Swapping residues in a minibinder against asialoglycoprotein receptor 2-like

The target is asialoglycoprotein receptor 2-like from Xenopus tropicalis, possibly a single domain of it.

Target sequence: MSHNYKGFLVTSWDGAKAACEQMNSHLIVINSKEEQEYIAQISLKMSAWIGLTDTDGEWKWEDKTLYNPTQTYWIEGQPDNWAGHGKGGGEDCVTSSTEGKWNDDQCSEKYYFICEKKRETK

Starting binder, 94 residues: MNPSMEFALNQLKMYREGYENNPKVKKIAKKAYEAALAKAEEYDATPEEDRDEVEKAFRKIFKKALRKLAKELGMEVPEEKNSDFLDNMGALFQ

Every structure and every outcome described here was computed by a structure prediction model, not measured, and real binding may differ.

The first design made three swaps in the starting binder: phenylalanine in place of Leu66, glutamine in place of Phe85 and leucine in place of Phe93. Together they were predicted to impair binding, so the starting binder remained the parent sequence. Leu66, in the binder's third helix, had packed against the target's Phe8 and Leu9, and phenylalanine kept both contacts. In the fourth helix, Phe85 had covered the target's Phe8 and Met46, while glutamine reached only Phe8. Phe93 had grazed the target's Ile42, a touch that leucine lost. Polar glutamine may suit this greasy patch poorly, but the three swaps were not separated.

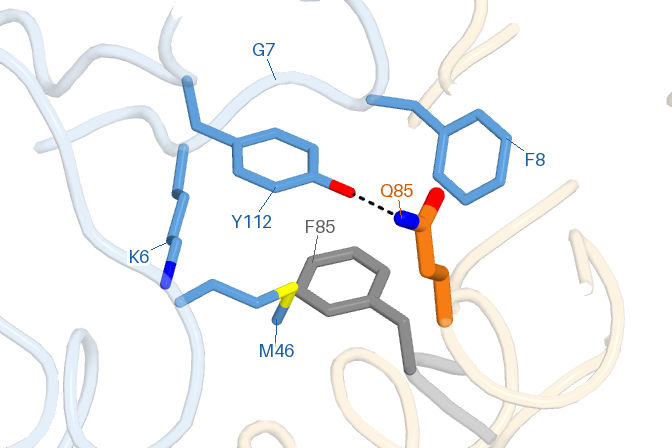
Close-up of glutamine (orange) in place of the binder's Phe85 (gray), with the target's Lys6, Gly7, Phe8, Met46 and Tyr112 in blue. Throughout, dashed lines are the polar contacts of just the one model drawn; the text goes by what most predictions agree on, which may be fewer bonds.

The next design put tyrosine in place of Leu73, near the end of the third helix. The calculation strongly disfavored it, and the parent sequence was kept. Leu73 had only brushed the target's Leu9. With tyrosine there, the model could not settle on a placement for the residue against the target. A likely reason is size: an aromatic ring needs much more room than leucine's side chain.

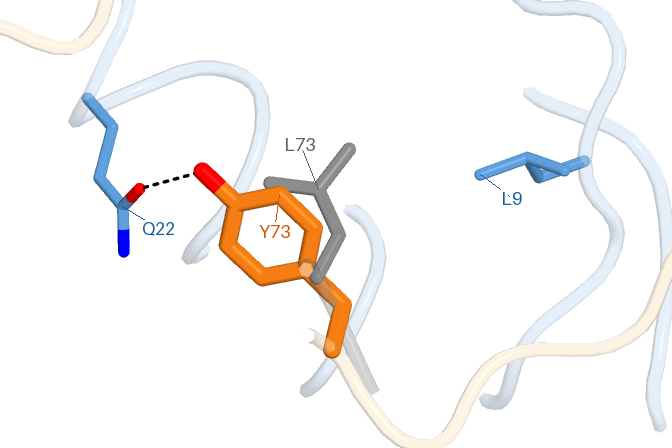
Close-up of tyrosine in place of the binder's Leu73, with the target's Leu9 and Gln22.

Another design carried serine in place of Gly74, in the loop after the third helix. Predicted affinity was essentially unchanged, and the parent sequence stayed as it was. Glycine had sat at the margin of the target's Thr11, and serine did the same. The swap adds only a small polar group, which probably explains why so little changed.

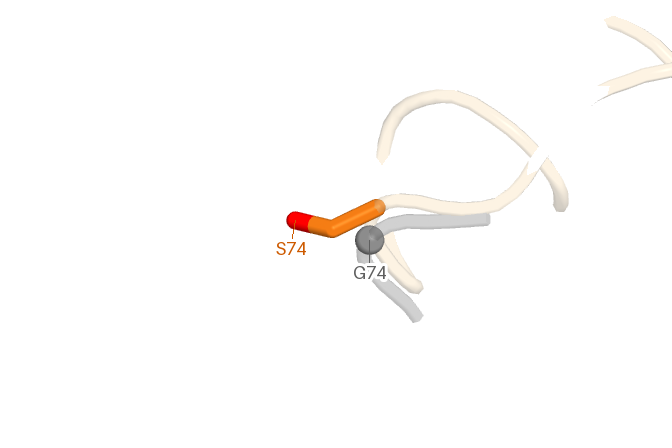
Close-up of serine in place of the binder's Gly74, with no target residue near enough to be drawn.

In the same loop, isoleucine then went in place of Val77. The calculation saw almost no difference, so this swap was not carried forward either. Valine had made a marginal contact with the target's Leu9, and isoleucine made one much like it. Away from the swap, the binder's Leu92 lost its packing on the target's Gln41. The two side chains are both greasy and differ by a single carbon, so a similar result is unsurprising.

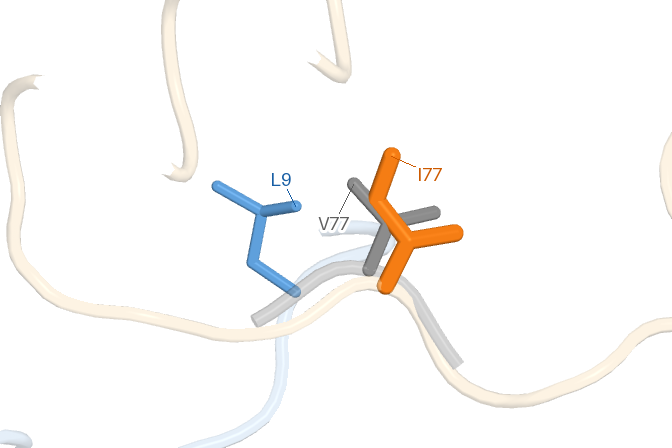
Close-up of isoleucine in place of the binder's Val77, with the target's Leu9.

Three swaps came together in the design that followed: isoleucine in place of Met14, aspartate in place of Glu76 and phenylalanine in place of Leu86. Predicted affinity held about level, and the parent sequence was retained. In the first helix, isoleucine still packed against the target's Tyr5, as methionine had. In the loop, aspartate kept both the salt bridge to the target's Lys110 and the backbone-to-backbone hydrogen bond with Val10. In the fourth helix, phenylalanine had a weaker hold on the target's Phe8 than leucine had. The binder's Tyr15 gained a hydrogen bond to the target's Tyr5, while Leu92 lost Gln41. Aspartate carries the same negative charge as glutamate, which probably helped preserve the salt bridge.

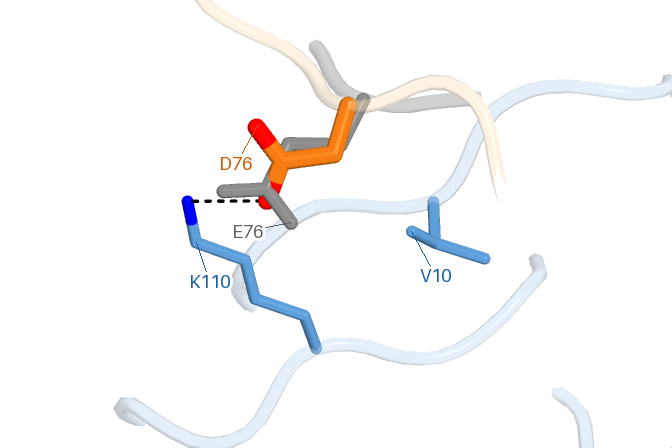
Close-up of aspartate in place of the binder's Glu76, with the target's Val10 and Lys110.

The next design had lysine in place of Ala91, in the fourth helix. It was predicted to improve binding, and it became the new parent sequence. Neither alanine nor lysine made a steady contact with the target, and no other contact changed. The swap adds a positive charge and a long side chain, but the contacts do not show why that should help.

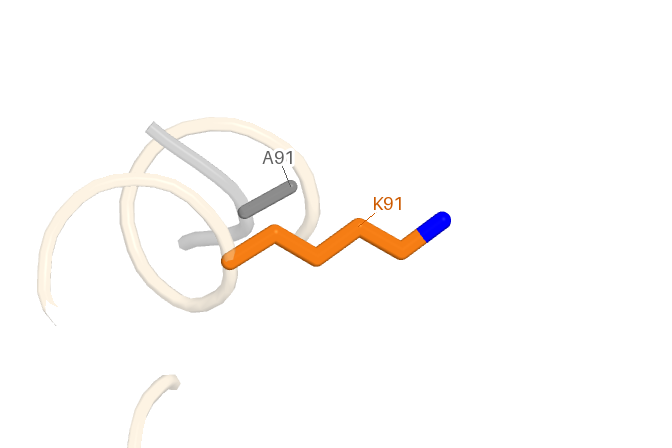
Close-up of lysine in place of the binder's Ala91, with no target residue near enough to be drawn.

With Lys91 in place, asparagine was tried in place of Gln11, in the first helix. Predicted affinity decreased, and the parent sequence was kept. Glutamine's side chain had formed a hydrogen bond to the backbone of the target's Lys6 and had packed on Phe8. Asparagine, which has the same amide group on a shorter side chain, did both as well. The contacts therefore leave the loss unexplained.

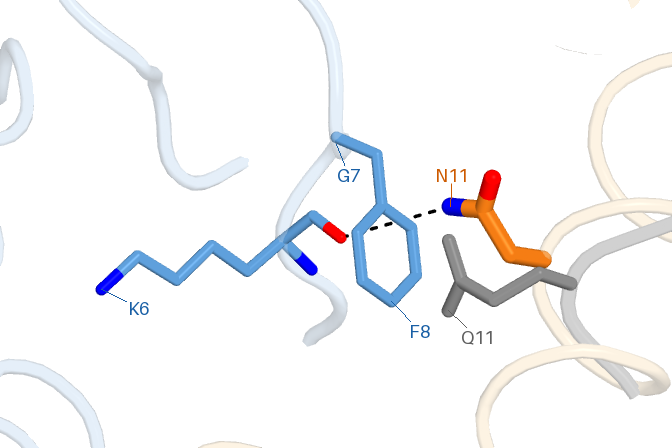
Close-up of asparagine in place of the binder's Gln11, with the target's Lys6, Gly7 and Phe8.

Isoleucine in place of Phe62, in the third helix, was next. The calculation disfavored it heavily, and the swap was dropped. Phe62 had lain against the target's Phe8, but isoleucine made no steady contact with the target at all. Elsewhere, the binder's Phe85 lost Met46 and Leu92 lost Gln41, while Met89 gained Met46. Isoleucine is smaller and has no aromatic ring, so it probably cannot replace the contact between the two phenylalanines.

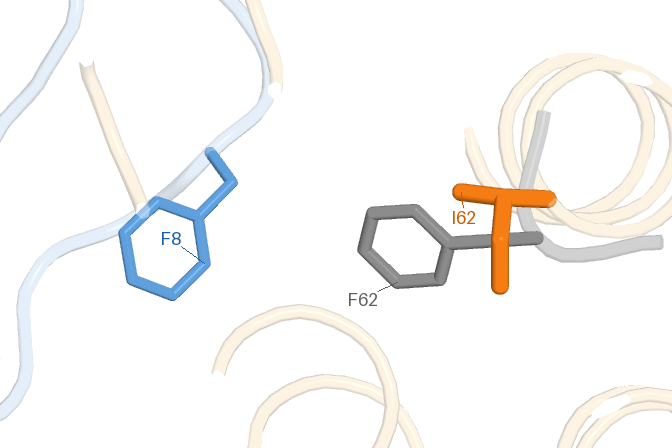
Close-up of isoleucine in place of the binder's Phe62, with the target's Phe8.

One design placed proline in place of Leu66, in the same helix. It was predicted to diminish binding, and the parent sequence stood. Leucine had packed on the target's Phe8 and Leu9, whereas proline kept only Phe8. The effects reached the first helix, where Phe7 lost Phe8 and Gln11 lost its hydrogen bond to the backbone of Lys6, although Tyr15 gained Phe8. Proline tends to disrupt helices, which may be why contacts beyond position 66 changed as well.

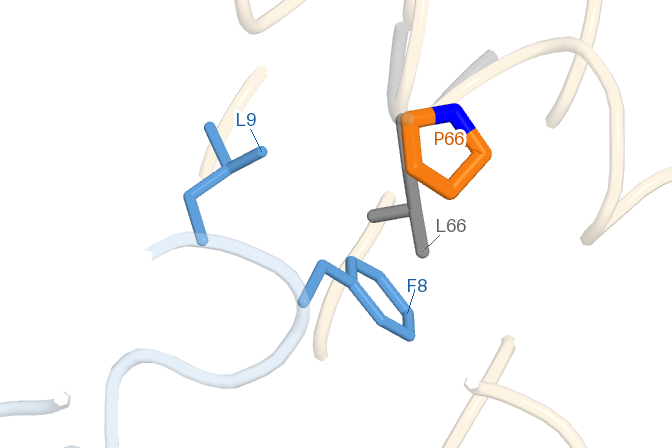
Close-up of proline in place of the binder's Leu66, with the target's Phe8 and Leu9.

Three leucine and phenylalanine swaps were then combined: phenylalanine in place of Leu66, leucine in place of Glu76 and leucine in place of Pro78. Predicted affinity was much lower, and none of them was carried forward. In the parent sequence, Leu66 had packed on the target's Phe8 and Leu9, Glu76 had held Lys110 and Val10, and Pro78 had rested on Val10 and Tyr112. The model found no dependable placement for any of the three replacements. Uncharged leucine cannot form a salt bridge with Lys110, which may be part of the loss, though the swaps were not tested apart.

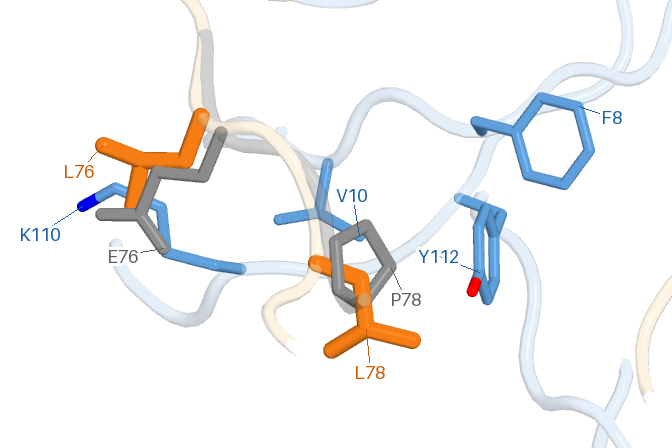
Close-up of leucine in place of the binder's Glu76 and leucine in place of its Pro78, with the target's Phe8, Val10, Lys110 and Tyr112.

Tryptophan in place of Met75, at the start of the binder's contact loop, made the next design. It was predicted to impair binding severely, so Met75 was kept. Methionine had packed among the target's Leu9, Thr11 and Phe113, and the model could not place tryptophan there with any confidence. Tryptophan is bulkier and more rigid than methionine, so it may simply not fit.

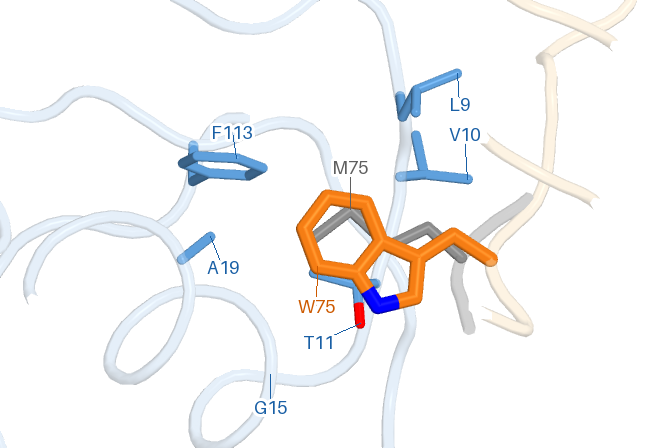
Close-up of tryptophan in place of the binder's Met75, with the target's Leu9, Val10, Thr11, Gly15, Ala19 and Phe113.

Another combination brought arginine in place of Gln11, isoleucine in place of Met14 and threonine in place of Phe62. Predicted affinity was lower, and the parent sequence did not change. Arginine still packed on the target's Phe8 but lost the hydrogen bond to the backbone of Lys6. Isoleucine kept Tyr5 and added Phe8, while threonine lost the Phe8 contact that Phe62 had made. The whole binder shifted on the target: Leu66 and Phe85 came away from Phe8, and Leu92 from Gln41, while Tyr15 gained Phe8, Pro78 gained Leu9 and Phe93 gained Asn4. Threonine is small and has no ring, so losing Phe62 may have contributed, but the shares cannot be divided.

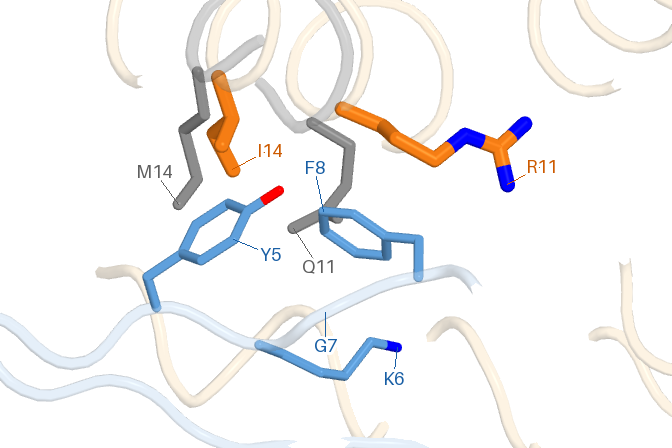
Close-up of isoleucine in place of the binder's Met14 and arginine in place of its Gln11, with the target's Tyr5, Lys6, Gly7 and Phe8.

Glutamate in place of Asn88, in the fourth helix, followed. Predicted affinity increased, and this design became the parent sequence. Asparagine had packed on the target's Leu44, and glutamate did too. Nearby, the binder's Phe85 gained a contact with Gly7. The swap brings in a negative charge, but these contacts alone do not clearly account for the gain.

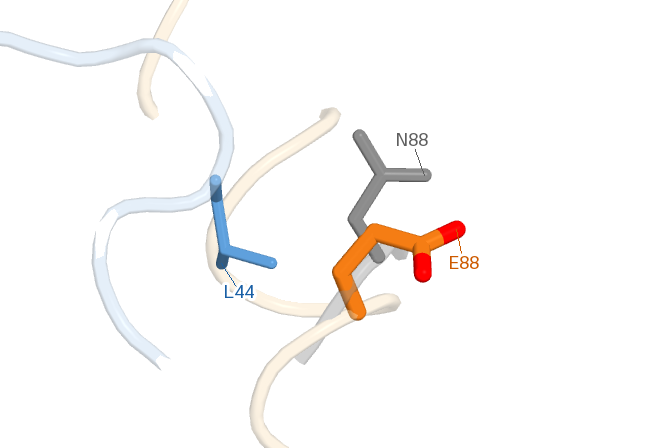
Close-up of glutamate in place of the binder's Asn88, with the target's Leu44.

The next design combined lysine in place of Glu20, leucine in place of Phe85 and methionine in place of Leu92. The calculation favored the set, which was carried forward whole as the new parent sequence. Glu20, in the loop after the first helix, had made no steady contact, whereas Lys20 packed on the target's Gln22 and shared a backbone-to-backbone hydrogen bond with it. Phe85 had touched Lys6, Gly7, Phe8, Leu44, Met46 and Tyr112, and leucine kept Phe8, Met46 and Tyr112. Met92 held Gln41 and Ile42, as leucine had, and added Leu44. The binder's Lys81 also gained Tyr112, and Met89 gained Lys6. Methionine's long, flexible side chain may help it reach Leu44, but the gain belongs to the set and not to any one swap.

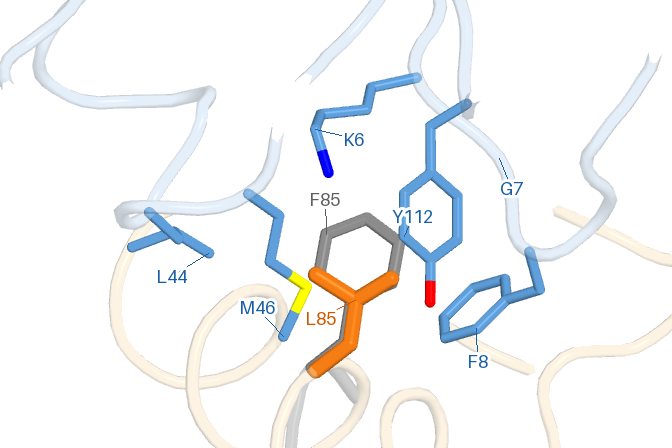
Close-up of leucine in place of the binder's Phe85, with the target's Lys6, Gly7, Phe8, Leu44, Met46 and Tyr112.

Position 73 came up again, this time with glutamate in place of Leu73. Predicted affinity barely moved, and the parent sequence was kept. Leucine's slight touch on the target's Leu9 disappeared, and glutamate made no steady contact. So little rested on that touch that losing it probably cost little.

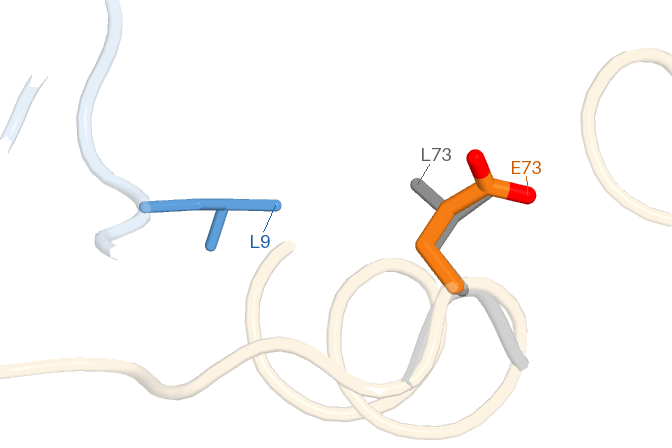
Close-up of glutamate in place of the binder's Leu73, with the target's Leu9.

Tryptophan in place of Pro78 was the last design. It was predicted to impair binding, and the parent sequence stayed in place. Proline had packed on the target's Val10 and Tyr112. Tryptophan kept Val10, lost Tyr112, and gained both packing and a backbone-to-backbone hydrogen bond with Phe8. The binder also shifted: Phe7 picked up Leu44, Met46 and Tyr112, but Gln11 lost its hydrogen bond to the backbone of Lys6, and Met14 and Tyr15 lost Tyr5. Tryptophan's bulk may have forced that shift, at the expense of the first helix.

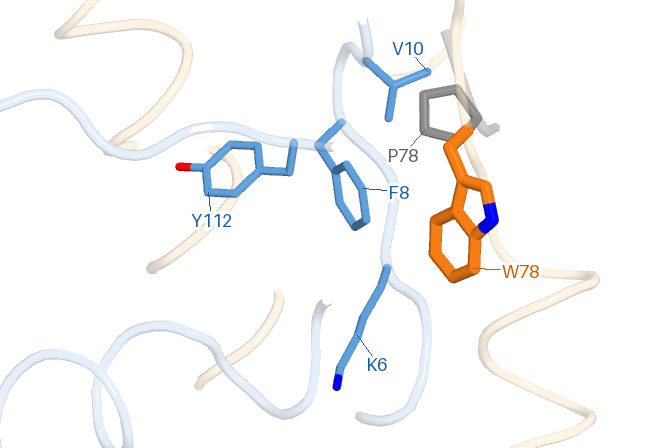
Close-up of tryptophan in place of the binder's Pro78, with the target's Lys6, Phe8, Val10 and Tyr112.

The best design overall was therefore the parent sequence at that point, with Lys20, Leu85, Glu88, Lys91 and Met92. Its predicted affinity was much higher than the starting binder's.

Best design: MNPSMEFALNQLKMYREGYKNNPKVKKIAKKAYEAALAKAEEYDATPEEDRDEVEKAFRKIFKKALRKLAKELGMEVPEEKNSDLLDEMGKMFQ

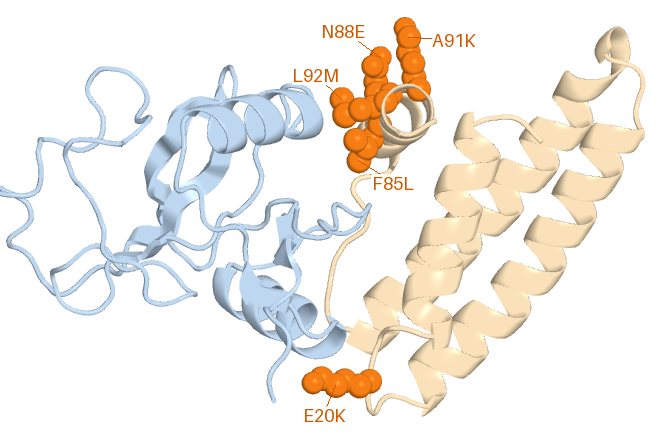
The whole complex, with the target in pale blue, the binder in pale orange and the side chains that differ from the starting binder as orange spheres.

What, then, does this target want from a binder? The predictions favor a greasy surface built around the target's Phe8. Position 62 wants phenylalanine: isoleucine alone was costly, and threonine lost the contact within a weaker set. Position 66 favors leucine. Proline did worse there, and phenylalanine appeared only in sets that lost ground. At position 85, leucine belonged to a successful set and glutamine to a poor one, so a greasy side chain looks the safer choice.

The loop calls for more specific side chains. Position 75 favors flexible methionine over tryptophan, and position 78 favors proline over tryptophan. Position 76 appears to want a negative charge facing the target's Lys110: aspartate was tolerated within its set, while leucine was part of a set that failed badly. In the first helix, glutamine is favored at position 11, even though asparagine kept the same contacts.

Along the fourth helix, the calculation favors glutamate at 88 and lysine at 91, for reasons the contacts leave open. Lys20 and Met92 look promising, but they were tested only as part of a set. Position 73 accepts leucine or glutamate but not tyrosine. Above all, the predictions advise against forcing large aromatic side chains into the loop or the end of the third helix, and against giving up the ring at position 62.